Interviewer: The target is an SMI1/KNR4 family protein from Fusobacterium: MEIKIIKEKLEKLIKLDKDFSIFGSSSHEYIINPKLTEEEIQNFEEKNQITLPDEYREYLKNIGNGGAGPFYGLLELEDNDNNLMDLSMEFPYTYDKPLKLFEVYETMDEMDDENEEEQEQFLNEIYEKSVRGIIFLTHEGCGMYSVLVVKGEEYGNVWYFDFANDAGVYPLTSEKTGKSMRFFEWMELWIDKSLACVEKGEEELKGYAFYIKDIGEE

The starting design is a 66-residue minibinder: NKDEIREEVKAMLQIIEEDFPDFYPEVGLLQLKILYLLRKLDDTDDVDEIVAKIMKLMDEFLEKYR

Folding the sequences together gives this model.
């Protein structure tokens, strides 16, 4: 039922936004890549020793594998077939304990400035654990991403991932639940905001961060 | 000046990000390391040394993932 609503709303947005007025849409052009088969998804899951969250799995099978989506568009599942990532290890952060980059910097400031090896090793370790148990959903621009947790306590939830703008790794907060946002809610929020812009002349939220600006700030 | 250096480095990182989408996990690590070096720029009189370190990181990244 919920996937059908998302598909209908997305098709409506695609028909209405012929001028690519929504942020990022001139990049993906509302092209939806071919769906994945059950076998293709199972092969990815076996290779990476994970079970994909059900909402994202349903999206891949019933709508498409990347293309049209929030920001510069949805990445393909296979873009996460990368030796630098370990999807099967637990994502270490929780709703109440995100990664705050300013705290990382404070720890670094306590280190000896002349010990560059220690500083570099610490940053490597922080980053390496931050890419555990996630897949990348969208490139938001300026080094920002939305990610889906595939292993650990936050399984099935969408998080903000930003190592370029002094932020960190933060949950996207659902206004409906007061907890981490799931994949379908995240997609539907983007579609609904985009439709409001196109249909009603409402001012588009400028920049990708404004769309999800209030994530995890409380 | 330091503000111009920050803007130039961030622009270079954006270009790298756009040119290497298949390496975005590795790009994020590069960004983190460079962001910390830009933070040190506020507290140093040796701007040239910090810039050299930033350029070395970028050059090493580009050689590895060319």
């Amino acid at each position: 039922m919920e996937i059908k609503i998302i598909k209908e709303k997305l098709e409506k947005l695609i028909k209405l936004d012929k001028d690519f007025s929504i942020f990022g849409s001139s990049s993906h052009e509302y092209i939806i890549n071919p769906k994945l088969t059950e076998e293709e998804i199972q092969n990815f899951e076996e290779k990476n020793q994970i079970t994909l969250p059900d909402e994202y799995r349903e999206y891949l099978k019933n709508i498409g594998n990347g293309g049209a989506g929030p920001f510069y568009g949805l990445l393909e599942l296979e873009d996460n077939d990368n030796n630098l990532m370990d999807l099967s290890m637990e994502f270490p952060y929780t709703y109440d304990k995100p990664l705050k980059l300013f705290e990382v910097y404070e720890t670094m400031d306590e280190m000896d400035d002349e010990n560059e090896e220690e500083q570099e090793q610490f940053l490597n370790e922080i980053y390496e654990k931050s890419v555990r148990g996630i897949i990348f959903l969208t490139h938001e621009g300026c080094g920002m991403y939305s990610v889906l947790v595939v292993k650990g306590e936050e399984y099935g939830n969408v998080w903000y991932f930003d190592f370029a703008n002094d932020a960190g790794v933060y949950p996207l907060t659902s206004e409906k639940t007061g907890k981490s946002m799931r994949f379908f809610e995240w997609m539907e929020l983007w579609i609904d905001k985009s439709l409001a812009c196109v249909e009603k002349g409402e001012e588009e939220l400028k920049g990708y961060a404004f769309y999800i600006k209030d994530i995890g700030e409380e | 000046n330091k503000d111009e250096i920050r803007e130039e480095v961030k622009a270079m990182l954006q270009i790298i990000e756009e040119d290497f989408p298949d390496f975005y996990p590795e790009v994020g690590l590069l960004q983190l390391k460079i962001l910390y070096l830009l933070r040190k720029l506020d507290d140093t009189d040796d701007v040239d040394e910090i810039v050299a370190k930033i350029m070395k990181l970028m050059d090493e990244f580009l050689e590895k993932y060319r």

Where do they meet?

Designer: Mostly along binder helix 2. Its Y24 lies against target L75 and Y145, its L32 against target L123, Y127 and F163, and its K33 and R39 form salt bridges with target E120 and D109. From helix 1, E17 hydrogen-bonds to target H139 and the G143 backbone. Throughout, residues numbered above 66 are the target's, and the rest are the binder's. Structures and outcomes alike are computed, with each effect resting on a model's assessment of the predicted interface.

Interviewer: Call the best design so far the parent. Would you keep a Y24W+E26V candidate or drop it?

Designer: Either way; predicted binding hardly shifts, so the parent stays. The larger tryptophan adds target D79 and F136 to the tyrosine's contacts, and valine settles against L84, which glutamate only grazes. The extra packing brings no evident benefit.

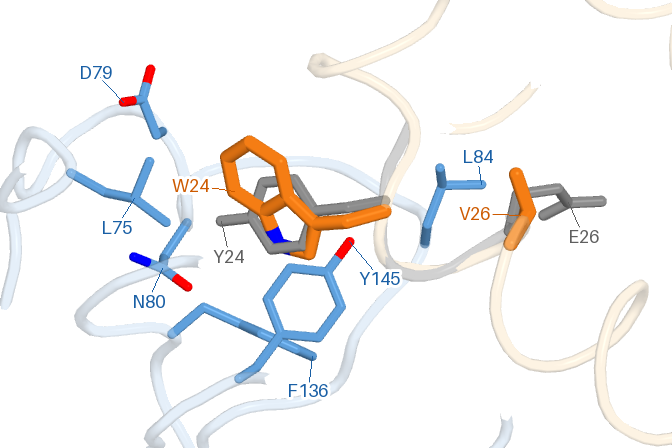
Y24W+E26V near target L75, D79, L84, F136 and Y145, with old side chains gray, new ones orange and target residues blue. Dashes in these pictures mark polar contacts in a single prediction; some don't hold up in repeat predictions, and the text doesn't count them.

Interviewer: What is the net effect of E17N?

Designer: Essentially none is predicted, and the parent stands. The shorter, neutral asparagine loses the hydrogen bonds to target H139 and G143, suggesting that this parent can do without them.

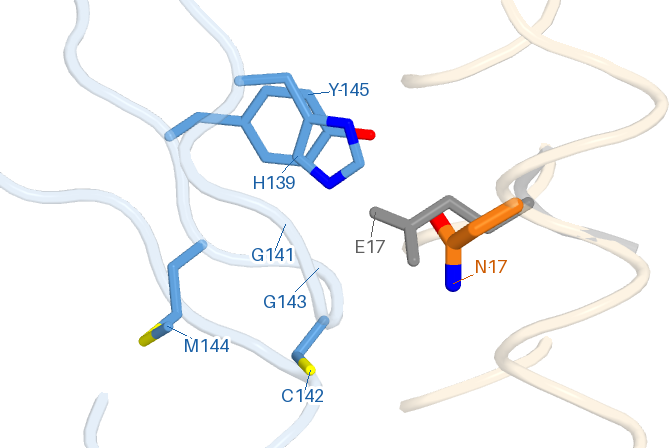
E17N beside target H139, G143 and Y145.

Interviewer: After E17L+L29T, how well does it bind?

Designer: Less well, the model predicts, so both go. Leucine at 17 finds no lasting contact, while threonine at 29 trades packing against target Y127 for a hydrogen bond to N124. The whole binder also shifts, making blame hard to assign.

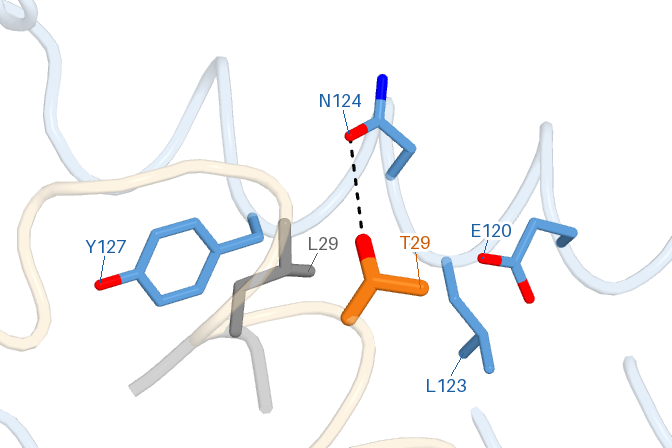
L29T beside target N124 and Y127.

Interviewer: What does G28S+L35M do to affinity?

Designer: It raises predicted affinity, and this candidate becomes the parent. Serine rests against target Y127, which glycine, lacking a side chain, scarcely reaches. Methionine keeps leucine's contact with A164, and binder Y36 gains a hydrogen bond to D109. Helix 2 may fit more closely, though either replacement could be responsible.

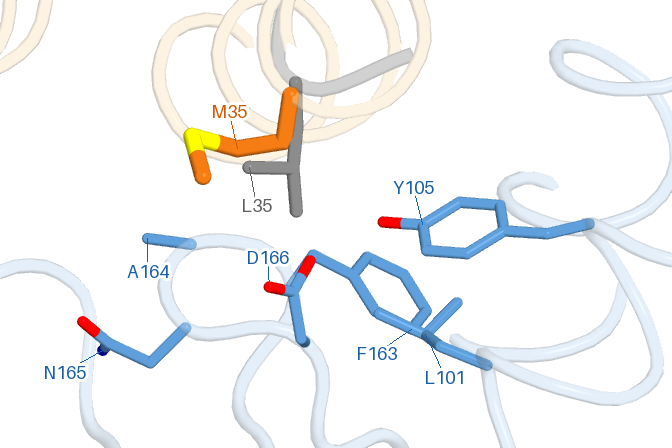
L35M near target Y105, F163 and A164.

Interviewer: Briefly: Q31I+K33M and binding?

Designer: The pair greatly impairs predicted binding and is discarded. Isoleucine touches target A164 just as glutamine does. Methionine lies against E120 and L123 but, without lysine's charged tip, loses the E120 salt bridge and N124 hydrogen bond. That may contribute, as may losing polarity at 31.

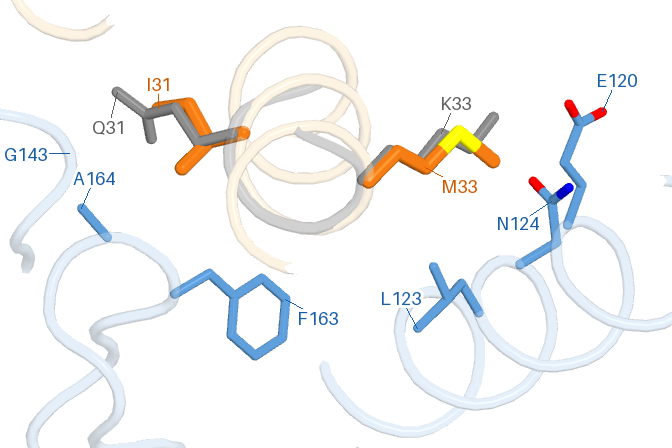
Q31I+K33M with target E120, L123, N124 and A164.

Interviewer: Would you keep L32F or drop it?

Designer: Keep it as the new parent; modelled binding improves. In the middle of helix 2, phenylalanine retains leucine's contacts with target L101, L123 and F163 and also reaches I126 and Y127. The broad ring probably fills this hydrophobic pocket more completely.

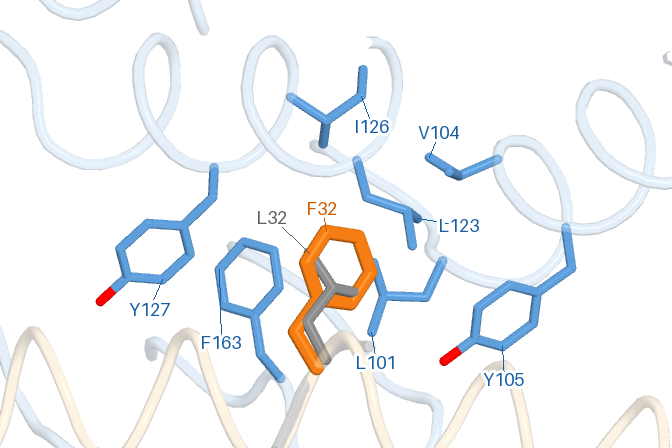
L32F among target L101, L123, I126, Y127 and F163.

Interviewer: What is the net effect of F32L+K40R?

Designer: A net loss in predicted binding, so F32 and K40 stay. Leucine gives up target I126 and Y127, while arginine keeps the D113 salt bridge but loses the Q119 hydrogen bond. Since L32F helps by itself, reversing it is the likely cause.

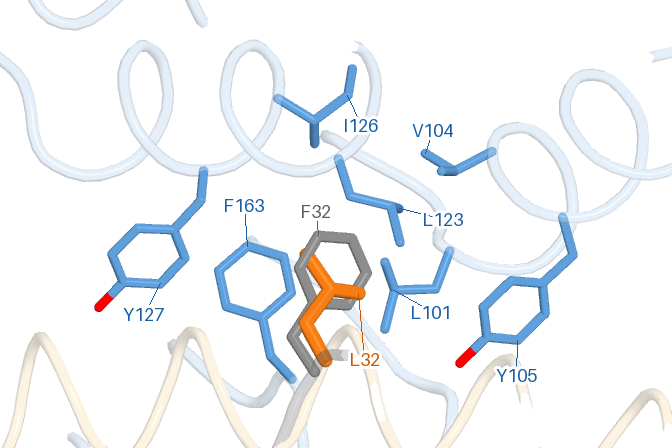
F32L among target L101, L123, I126, Y127 and F163.

Interviewer: How well does the R39Y+D43S candidate bind?

Designer: About as well as the parent, by prediction, so it is set aside. Tyrosine exchanges the salt bridge with target D109 for a hydrogen bond and packs against F102 as well as Y105, perhaps an even trade. Neither residue at 43 steadily touches the target.

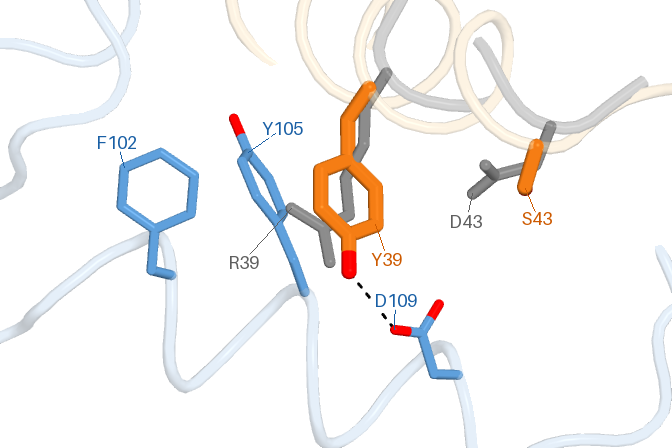
R39Y+D43S with target F102, Y105 and D109.

Interviewer: What does Y24R+R39Y do to affinity?

Designer: It leaves computed affinity about level, and the parent is unchanged. Arginine still lies against target L75 and Y145, plausibly through its long hydrocarbon stem, but loses tyrosine's contacts with D79 and F136. Y39 makes the same trade as before.

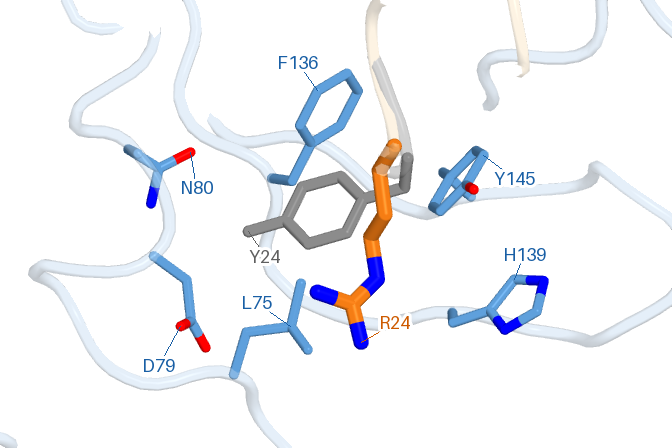
Y24R near target L75, D79, F136 and Y145.

Interviewer: In short, L29F+Y36A and binding?

Designer: No appreciable predicted effect, so neither carries forward. Phenylalanine adds target L84 and N124 to the Y127 contact, while little alanine largely withdraws from Y105, M108 and L123. Gain and loss may cancel. Binder K33 also loses its salt bridge and hydrogen bond here, so those bonds alone may not explain Q31I+K33M.

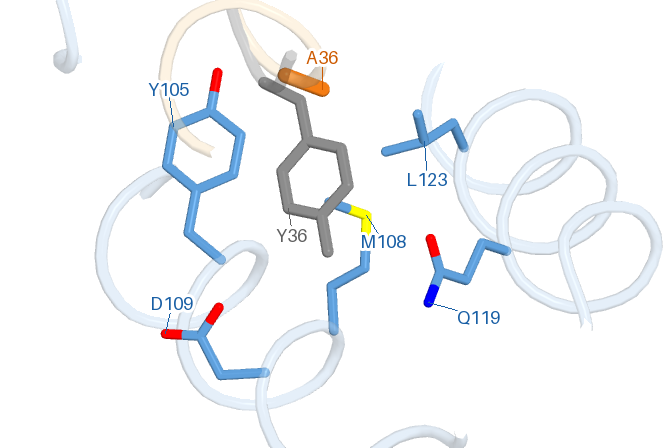
Y36A beside target Y105, M108 and L123.

Interviewer: Keep or drop E17Y+P25Y?

Designer: Drop it; predicted binding suffers. Y17 keeps a hydrogen bond to target H139 but switches backbone partners from C142 and G143 to G141 and M144. Y25 gains L84, Y127 and V131 as packing partners while losing N82 and F136. Contacts remain plentiful and don't clearly explain the decline.

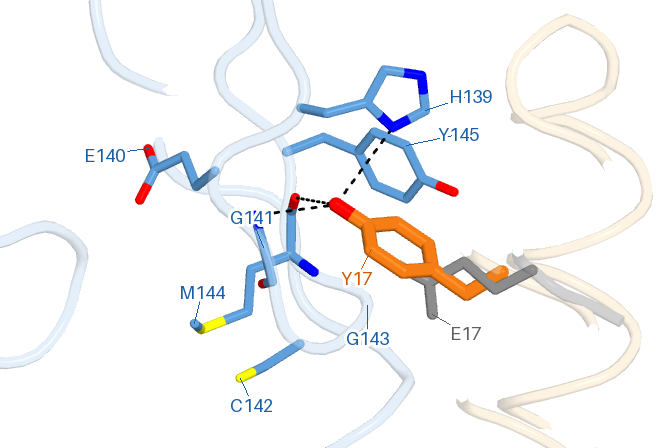
E17Y beside target H139, G141, G143, M144 and Y145.

Interviewer: What is the net result of Q14N+E17R?

Designer: A loss in modelled binding, so the parent stays. On helix 1, position 14 loses only a glancing contact with target C142. Arginine at 17 touches C142 and G143 without any of glutamate's hydrogen bonds. Reversing that charge may hurt, but this candidate doesn't isolate it.

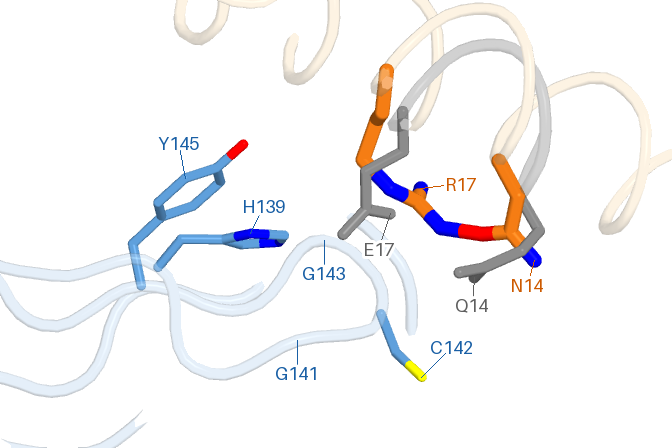
Q14N+E17R near target H139, C142 and G143.

Interviewer: After R39Y alone, how well does it bind?

Designer: Binding is expected to be much as before, and the parent keeps arginine. The ring again meets target F102 and Y105 and hydrogen-bonds to D109. This patch seems to accept either aromatic packing or a salt bridge.

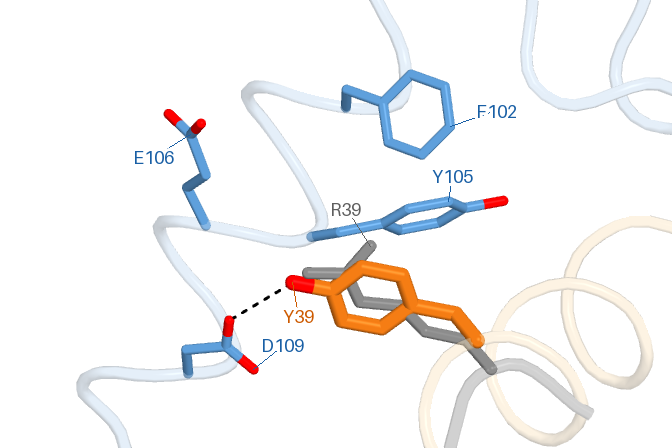
R39Y beside target F102, Y105 and D109.

Interviewer: What does M35A do to affinity?

Designer: It leaves predicted affinity about where it is, and M35 stays. Methionine rests on target A164, whereas alanine merely brushes it and its neighbors, so that packing seems dispensable. This hints, without proving it, that serine supplies the gain in G28S+L35M.

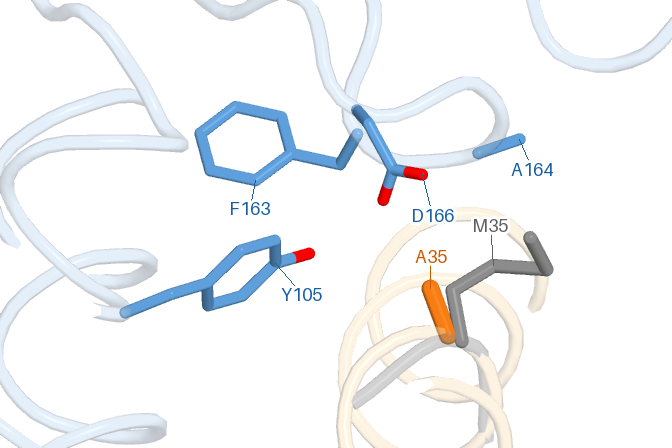
M35A near target Y105, F163, A164 and D166.

Interviewer: Briefly: E17K and binding?

Designer: It sharply impairs predicted binding and is rejected. Lysine loses the hydrogen bonds to target H139 and the C142 and G143 backbone, hardly reaching that loop. Yet asparagine sheds hydrogen bonds harmlessly in an earlier parent, so I infer that the long, positive side chain is itself unwelcome. The arginine candidate fits that reading.

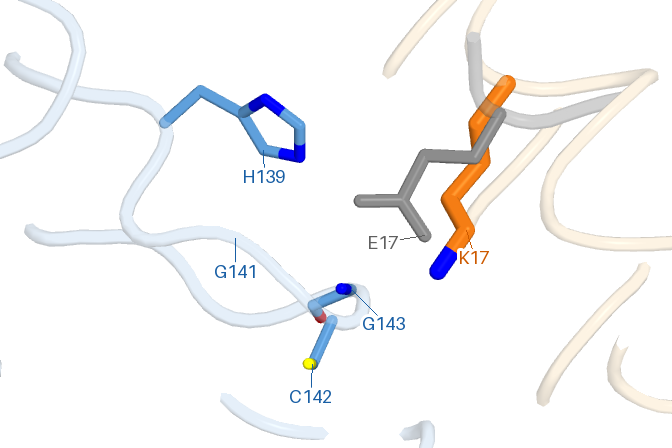
E17K beside target H139, C142 and G143.

Interviewer: Would you keep Q14I+Y36L?

Designer: No; computed binding weakens. Isoleucine at 14 has no stable target contact, leucine at 36 keeps Y105 and L123 but loses M108, and binder E17 loses its hydrogen bond to the C142 backbone. Alanine at 36 is tolerated alongside L29F, so the missing ring is an uncertain explanation.

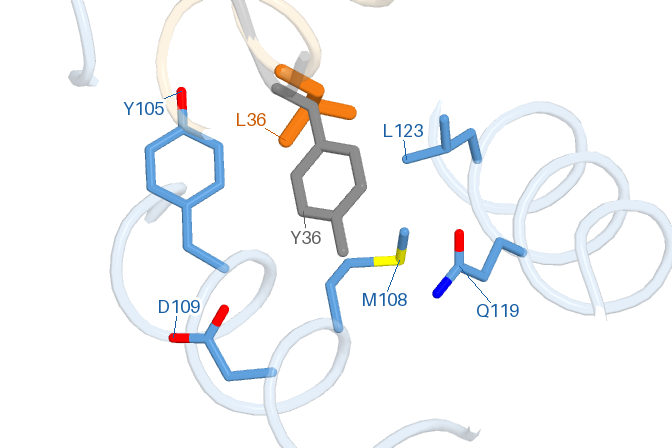
Y36L beside target Y105, M108 and L123.

Interviewer: What is the net effect of P25V+R39Y?

Designer: A net gain in predicted binding, and both replacements carry forward. Valine keeps proline's contacts with target N82, M85 and F136 and its backbone hydrogen bond to Y127, while adding packing against L84 and Y127. Y39 again meets F102, Y105 and D109. Because R39Y alone is neutral in this parent, valine's compact, branched side chain probably makes the difference, though it may need Y39 with it.

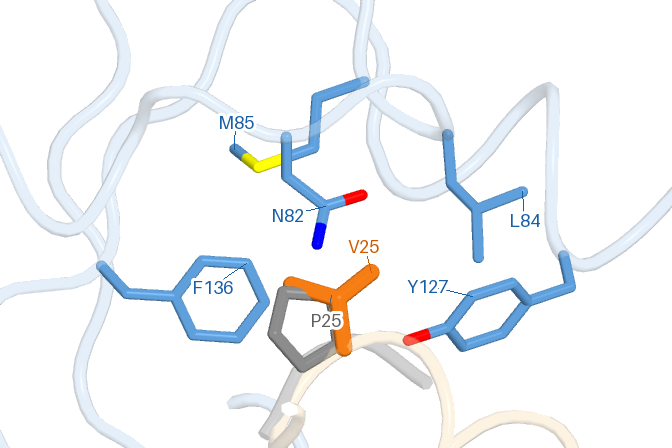
P25V among target N82, L84, M85, Y127 and F136.

Interviewer: Which design is best overall?

Designer: The one carrying P25V+G28S+L32F+L35M+R39Y. It is predicted to bind far better than the starting design, with a confidently modelled interface. Its sequence is: NKDEIREEVKAMLQIIEEDFPDFYVEVSLLQFKIMYLLYKLDDTDDVDEIVAKIMKLMDEFLEKYR

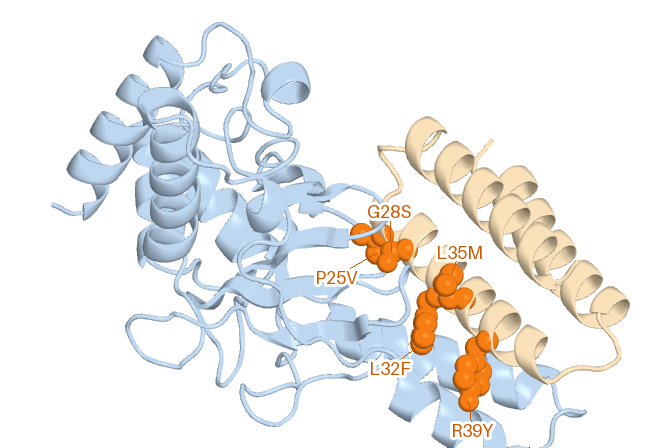
The final complex, with the target pale blue, the binder pale orange and side chains that differ from the start as orange spheres.

Interviewer: What does this target want from a binder?

Designer: The predictions favor a helix packed closely around target Y127. The clearest preference is phenylalanine at binder position 32, in the pocket that also includes L101, L123, I126 and F163. Compact, hydrophobic valine at 25 and, less certainly, small serine at 28 complement it. Positions 24, 35 and 39 look more permissive, with either arginine or tyrosine serving at 39.

Around that core, they favor glutamate at 17, facing target H139, although asparagine passes in the starting design. They also favor keeping polar Q31 and positive K33 together, and Q14 with aromatic Y36, though that evidence comes from paired replacements. They argue against a positive charge at 17, shrinking 32 back to leucine, bulky tyrosines at both 17 and 25, and making both 31 and 33 hydrophobic.